Substitutions in a minibinder against cysteine dioxygenase

The target was cysteine dioxygenase from Actinomycetes: MTISTTTSRGSVLAATAAELAERSAEWLPRVRLDPQGRWYERLHRYDDQEIWLISWLPGQTTGLHDHGGSRGAFAVALGSLEERDLSGVREITPGRARAFGPEYVHEVRNGSFAPAVSVHVYSPPLTTMNRYDLVGDRLVRLATEEAAQW

The starting minibinder was: EEEEEEIKEKIKATAEFLKALAREARRDYAGDVSVILSFDGDTLTIKLSFRGRSDDHYWSHEFEVYVKKEGDRFSFEFSFEEKKK

Computed backbone of the complex, before any changes:
């Protein structure tokens, strides 16, 4: 019997996010906190992907959104985050990474009482993000943001 | 009147974050880590300072927690600042 292991693109992105989150020299000198909203900074931009560093004070959230056709992954470097999608809520802590496909809609939130820091990878680099509200069990598009505004 | 369970969770989360932050600073940097506690009126300030070298630059970061007593409740505020020079 032959066992074949196939590494998906999501698996590669998750490994990238996890590896960078474990390498604090890559993010700790740069991280900041912003009481007005999530702080974020692009760590790297390549032709085929981009990498962001995000910090989260307690209660800060993305709201429900997608990634405009890009695949993605994120890993928590410090603290913990909650990821909510249509099926439920899960906690993400250091040592774990999340990958998602080009149509995934989720909300990421710091539900803890302490700050959190996370590393996010997108492929291809983001061009748009759509924002949503959940009315009953339906997603309602509220807005589209363009990457040039970031 | 304070909800004892909520303040315990805030303390626990803050302590866990401080421990994780200090561990990361020591693991990937060869720098000094110091802790300064100060009290001013109703506010306790916990300052965790890191100093080290990265890419031929001397850098310094300060993570601060402000714990303020407001009647029967405590509030926690956080800041993370670079003190580069």
């Amino acid at each position: 019997m032959t066992i074949s292991t196939t590494t998906s693109r999501g698996s590669v992105l998750a490994a990238t996010a996890a590896e960078l989150a474990e390498r604090s020299a890559e993010w700790l000198p740069r991280v900041r906190l912003d009481p007005q909203g999530r702080w974020y900074e692009r760590l790297h931009r390549y032709d085929d992907q981009e990498i962001w560093l995000i910090s989260w004070l307690p209660g800060q959230t993305t709201g429900l959104h997608d990634h405009g056709g890009s695949r993605g992954a994120f890993a928590v470097a410090l603290g913990s985050l909650e990821e909510r999608d249509l099926s439920g809520v899960r906690e993400i802590t250091p040592g774990r990474a999340r990958a998602f496909g080009p149509e995934y809609v989720h909300e990421v939130r710091n539900g803890s009482f302490a700050p959190a820091v996370s590393v996010h990878v997108y492929s291809p680099p983001l061009t748009t993000m759509n924002r949503y509200d959940l009315v009953g069990d339906r997603l309602v598009r509220l807005a589209t943001e363009e990457a040039a505004q970031w | 009147e304070e909800e004892e369970e909520e303040i315990k969770e805030k303390i626990k989360a803050t302590a866990e974050f401080l421990k994780a932050l200090a561990r990361e600073a020591r693991r990937d940097y060869a720098g000094d880590v110091s802790v300064i506690l100060s009290f001013d009126g109703d506010t306790l300030t916990i300052k965790l300072s890191f100093r080290g070298r990265s890419d031929d630059h001397y850098w310094s970061h300060e993570f601060e927690v402000y714990v303020k007593k407001e009647g029967d409740r405590f509030s926690f505020e956080f800041s993370f600042e670079e003190k580069k020079k």

All structures and binding outcomes reported here were computed, not measured.

The first mutant changed binder helix 1: Phe17 to Tyr, Leu21 to Ala and Glu24 to Gln. On the target, Phe17 had touched Leu78, Ala114 and Pro115, Leu21 had touched Leu28, and Glu24 had met Ser24 and Trp27. Predicted binding moved sharply downward. No reliable pose emerged, possibly because hydrophobic packing was disrupted.

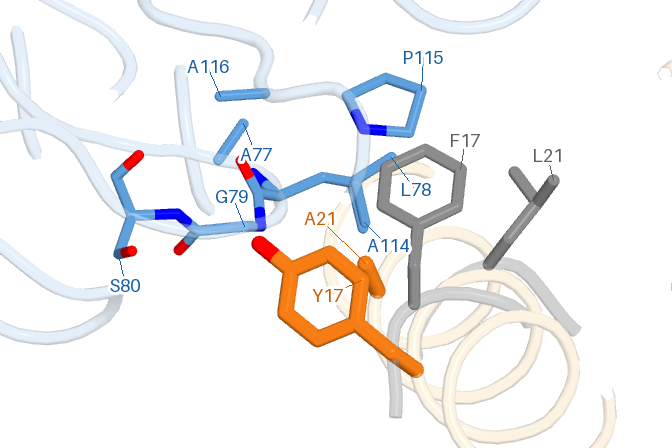
Phe17 to Tyr and Leu21 to Ala, overlaid on the earlier pose near target Leu78 and Pro115 (old side chains gray, new orange, target blue). Here and below, any dashes link polar atoms that lie close in one sampled model; the text follows the consensus of the predictions, so the two can differ.

The next mutant combined Glu24 to Ser, His61 to Gln (strand 3) and Phe78 to Glu (strand 4). His61 had hydrogen-bonded to target Pro29 and Arg32, while Phe78 lay against target Leu57, Pro58, Ala114 and Pro115. The computed call was far weaker binding. The binder could not be placed reliably, perhaps because a charge now faced a nonpolar patch.

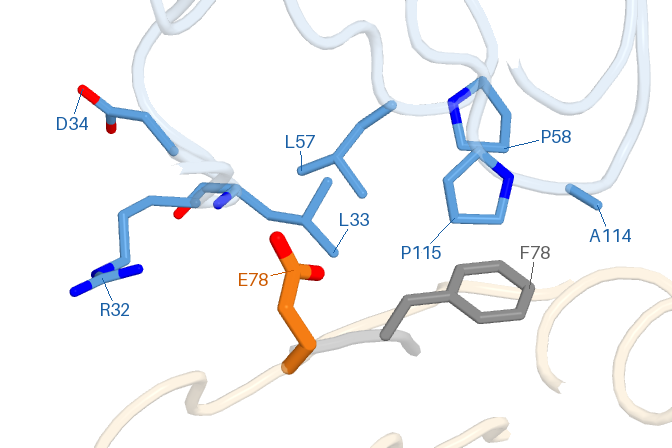
Phe78 to Glu, overlaid on the earlier pose near target Leu57 and Pro115.

Asp28 to Ala replaced a helix 1 residue that had hydrogen-bonded to target Ser24. The prediction was better, and this mutant replaced the starting design as the running best. Ala28 rested against target Ser24 and Ala25, suggesting that a methyl group suited this helical surface better than a carboxylate.

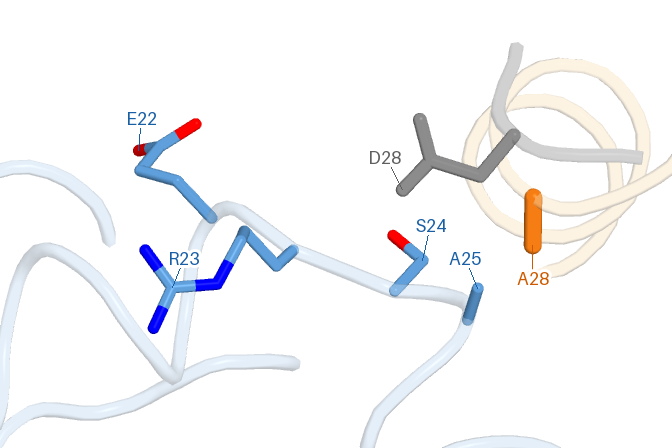
Asp28 to Ala beside target Ser24 and Ala25.

Tyr29 to Phe altered a binder loop residue touching target Leu28 and Pro29. Engagement was predicted to be preserved, and the substitution was not kept. Phe29 held both contacts, so the hydroxyl appeared dispensable.

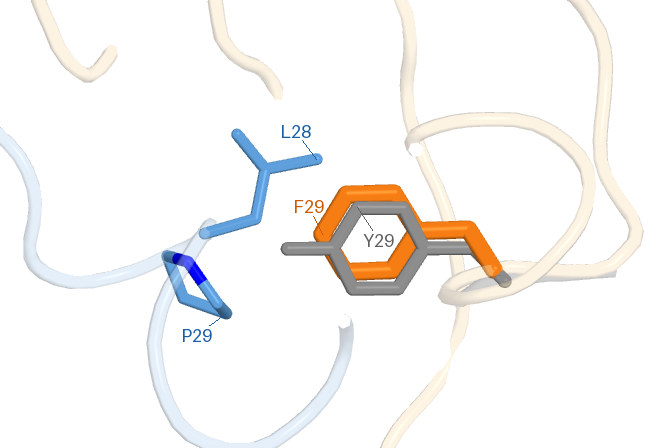
Tyr29 to Phe near target Leu28 and Pro29.

Lys10 to Arg (helix 1) came with His61 to Tyr and Phe78 to Leu. Lys10 had touched target Phe113. Relative to the running best, the modelled interaction was much weaker. Arg10 retained its partner, but Tyr61 made no steady contact and Leu78 reached only target Leu33. The strand substitutions were plausible causes, although neither was isolated.

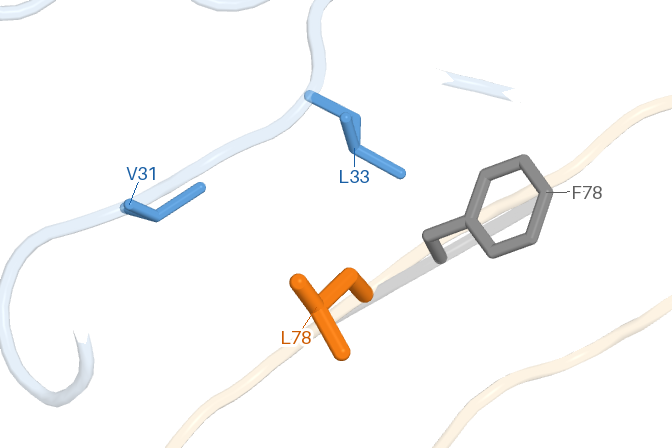
Phe78 to Leu near target Val31 and Leu33, with the old binder overlaid on the new pose.

Glu9 to Met (helix 1), Ala28 to Val and Phe78 to Ala followed. Glu9 had also touched target Phe113. The predicted effect was strongly unfavorable. Met9 kept that contact and Val28 added target Leu28, but Ala78 lost touch with the target, probably being too short to replace the ring.

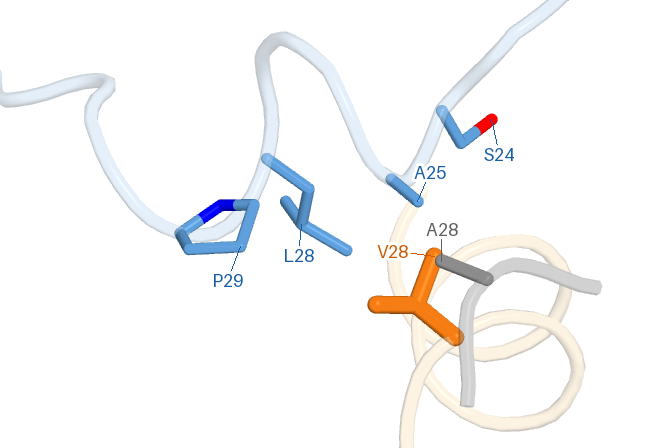
Ala28 to Val near target Ser24, Ala25 and Leu28.

Ser79 to Ala changed a strand 4 residue that grazed target Leu33. Predicted binding moved in neither direction, and Ser79 stayed. Alanine made the same marginal contact, consistent with a peripheral position.

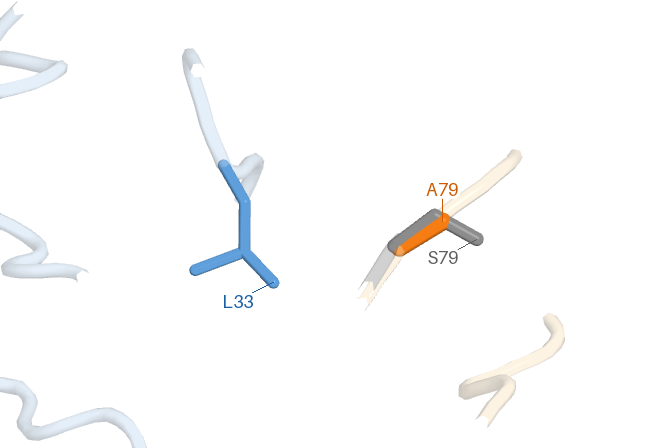
Ser79 to Ala beside target Leu33.

Lys10 to Thr shortened a side chain lying against target Phe113. The computed call was that binding went down. Thr10 still touched the ring, but binder His61 lost its bond to target Arg32, and binder Phe78 lost target Ala114. Threonine's branching may have suited the helix less well.

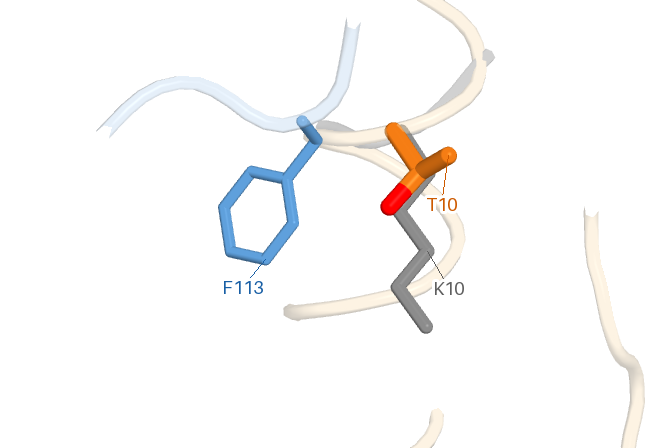
Lys10 to Thr beside target Phe113.

Glu24 to Lys reversed the charge of a residue contacting target Ser24 and Trp27. The prediction showed essentially no difference, leaving the running best unchanged. Lys24 added contact with target Leu78 and a hydrogen bond to the target's Ala21 backbone, gains perhaps offset by contacts lost along binder strand 3.

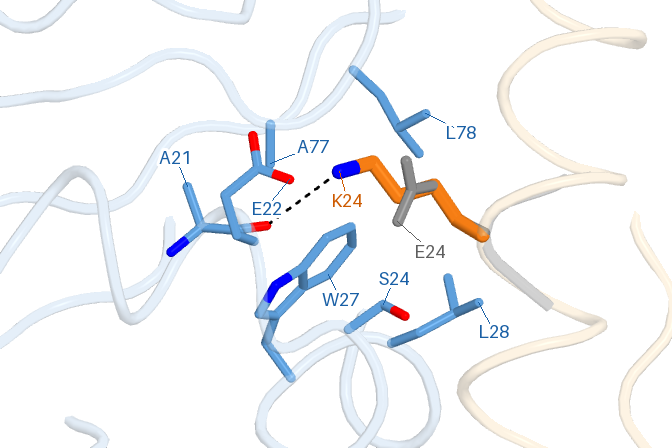
Glu24 to Lys near target Ala21, Ser24, Trp27 and Leu78.

Phe63 to Tyr added a hydroxyl to a strand 3 ring touching target Leu33 and Pro115. Engagement was expected to be preserved, and the running best stood. Tyr63 kept only Leu33, while gains and losses elsewhere apparently balanced.

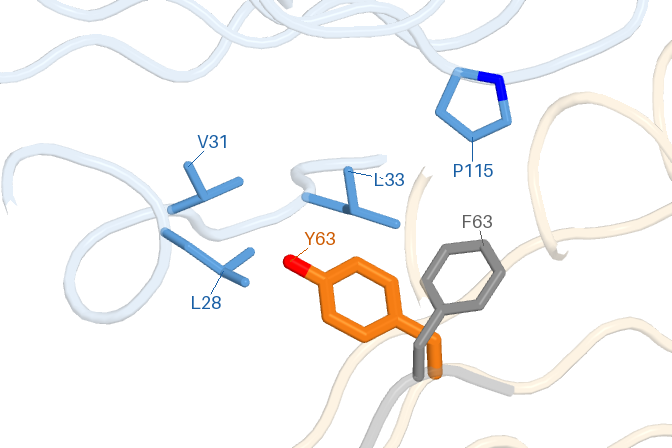
Phe63 to Tyr near target Leu33 and Pro115.

Glu9 to Lys, Glu24 to Asp and Phe78 to Leu changed residues whose target partners included Phe113, Trp27 and Pro115, respectively. The modelled interaction was much weaker than that of the running best. Lys9 kept its partner, Asp24 lost target Trp27, and Leu78 again reached only target Leu33, suggesting that leucine replaced the aromatic ring poorly.

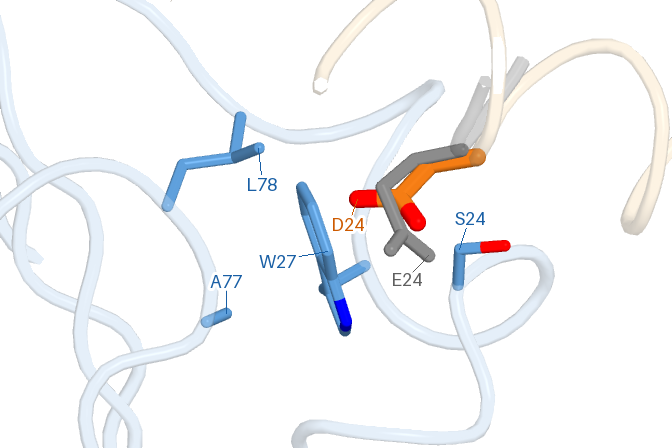
Glu24 to Asp near target Ser24 and Trp27.

Glu24 to Lys and Phe63 to Tyr were then combined with Glu77 to Asp, at a strand 4 position without steady target contact. The predicted effect was favorable, and all three joined Ala28 in the running best. Lys24 lay against target Ser24, Trp27 and Leu78, Tyr63 touched target Leu33, and binder Ala28 shifted onto target Leu28 and Pro29. Better nonpolar packing may have helped, but the contacts did not single out a cause: the first two substitutions had been neutral alone, and Asp77 remained off the interface.

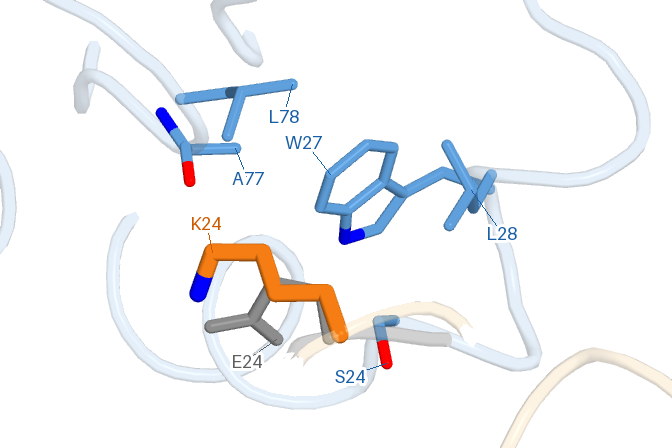
Glu24 to Lys near target Ser24, Trp27 and Leu78.

Leu21 to Phe and Tyr29 to Phe, both beside target Leu28, came with Phe80 to Trp in strand 4. Phe80 had touched target Arg32 and Leu33. Predicted binding moved steeply downward. Phe21 added target Leu78, but Trp80 lost target Leu33 and binder Lys24 lost its backbone hydrogen bond. The larger side chains may have displaced the helix.

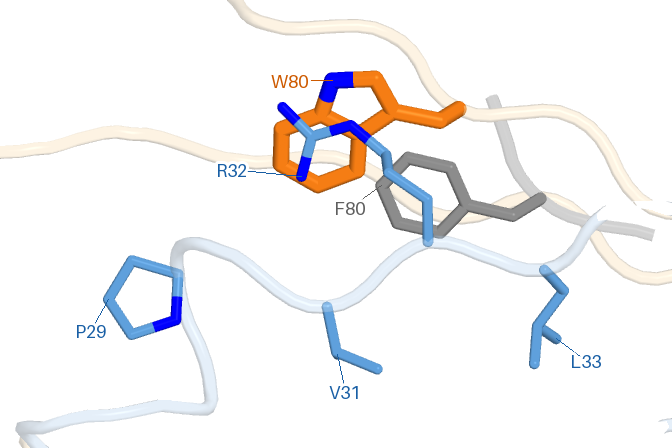
Phe80 to Trp near target Arg32 and Leu33.

Leu21 to Phe was next combined with Leu18 to Phe (helix 1) and Trp59 to Phe (strand 3), two positions then lacking steady target contact. The computed call was far weaker binding. Phe59 reached target Pro29 and Phe21 again added target Leu78, while binder Phe17, Lys24 and Ala28 lost the same contacts as in the preceding mutant. This repetition suggested crowding at position 21.

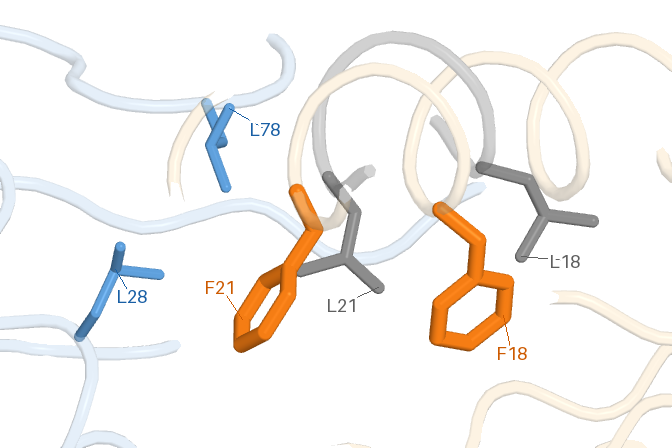
Leu21 to Phe and Leu18 to Phe, shown with target Leu28 and Leu78.

Phe17 to Leu, Leu21 to Val and Lys24 to Leu altered the helix face covering target Trp27, Leu28 and Leu78. The prediction was far worse. No dependable pose was found, suggesting that hydrophobicity without a matching shape was insufficient.

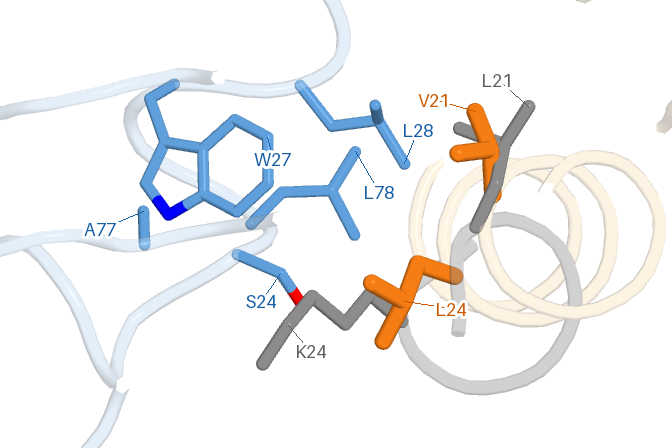
Lys24 to Leu and Leu21 to Val near target Trp27, Leu28 and Leu78.

Lys10 to Thr, Ala20 to Asp (helix 1) and His61 to Asn followed. Ala20 had grazed target Leu78, and His61 had rested on target Pro29. Engagement was predicted to be severely impaired. Asp20 put a charge against that leucine, and Asn61 only brushed the target. Either may have compounded the cost seen for Thr10 alone.

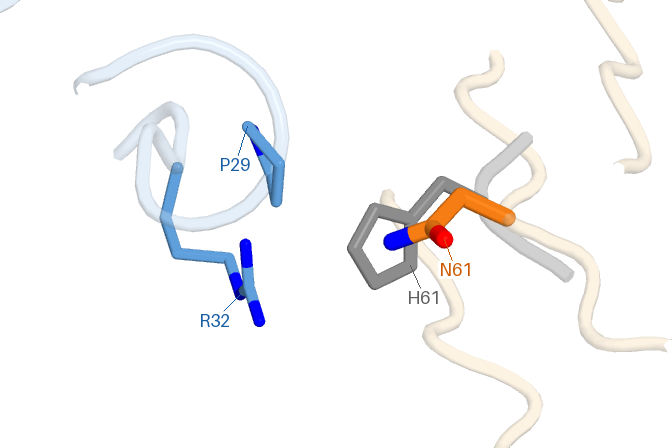
His61 to Asn near target Pro29 and Arg32.

Strand 4 then received Phe78 to Tyr, Phe80 to Tyr and Glu82 to Asp. The rings had covered target Ala114, Pro115, Arg32 and Leu33, and Glu82 had formed a salt bridge with that arginine. Against the running best, the modelled interaction was much weaker. The pose was uncertain, but buried hydroxyls and a shorter acid were possible causes.

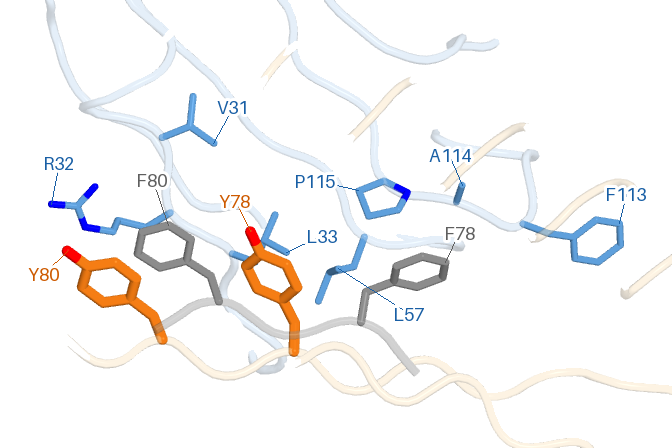
Phe78 to Tyr and Phe80 to Tyr, overlaid on the earlier pose near target Leu33 and Pro115.

Ala28 to Gly removed the methyl group from a residue touching target Ala25, Leu28 and Pro29. The predicted effect was strongly unfavorable. Gly28 merely skimmed target Ser24 and Ala25, probably sacrificing both packing and helix stability.

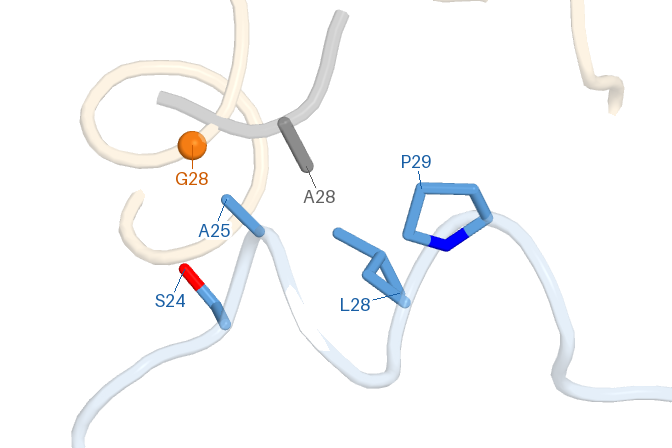
Ala28 to Gly near target Ala25, Leu28 and Pro29.

Tyr29 to Val replaced the ring lying on target Leu28 and Pro29. Predicted binding fell sharply. Val29 made no lasting contact, and binder Leu21 and Ala28 also lost target Leu28. Since phenylalanine had been tolerated, the reach of a ring seemed important.

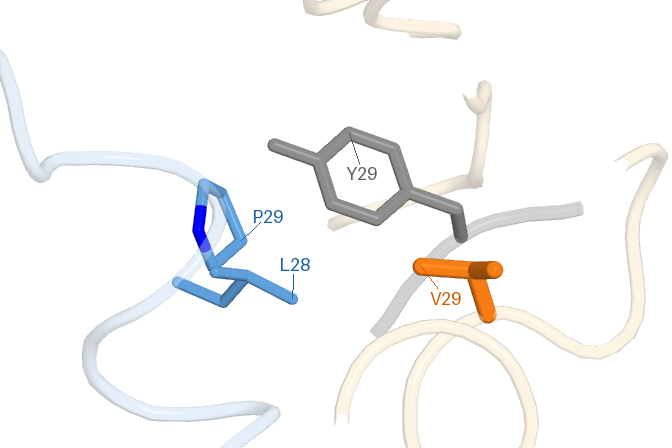
Tyr29 to Val near target Leu28 and Pro29.

The best design overall carried Glu24 to Lys, Asp28 to Ala, Phe63 to Tyr and Glu77 to Asp. It had a confidently modelled interface and was predicted to bind better than the starting design. Its sequence was: EEEEEEIKEKIKATAEFLKALARKARRAYAGDVSVILSFDGDTLTIKLSFRGRSDDHYWSHEYEVYVKKEGDRFSFDFSFEEKKK

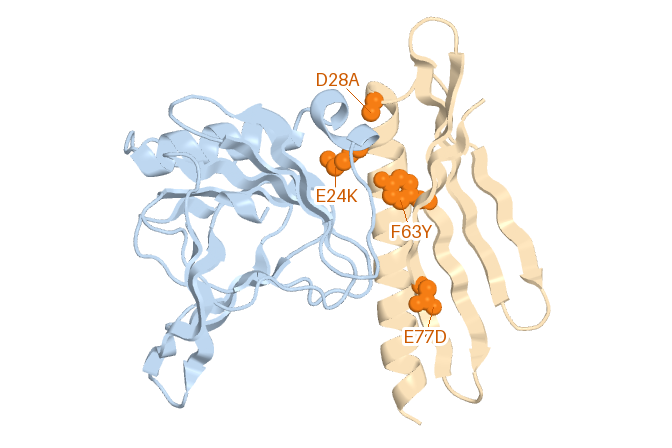
The final complex, with the target pale blue, the binder pale orange and the substituted side chains as orange spheres.

Overall, the predictions favored a closely fitted, largely nonpolar binder face over target Leu28, Pro29, Leu33, Leu78 and Phe113 through Pro115. Single substitutions gave the clearest preferences in the binder: alanine over aspartate or glycine at 28, an aromatic ring at 29, and lysine over threonine at 10. Position 24 accepted a long side chain of either charge, and position 63 accepted phenylalanine or tyrosine.

Combined substitutions gave less direct support for keeping binder Phe17, Leu21, His61, Phe78 and Phe80, along with Glu82 opposite target Arg32. Every mutant that replaced Phe78 or Leu21 was predicted to bind far worse, although each carried other changes. The predictions thus favored preserving size and shape in this core, and avoiding truncated rings, extra bulk at 21, and carboxylates against the target's nonpolar patches.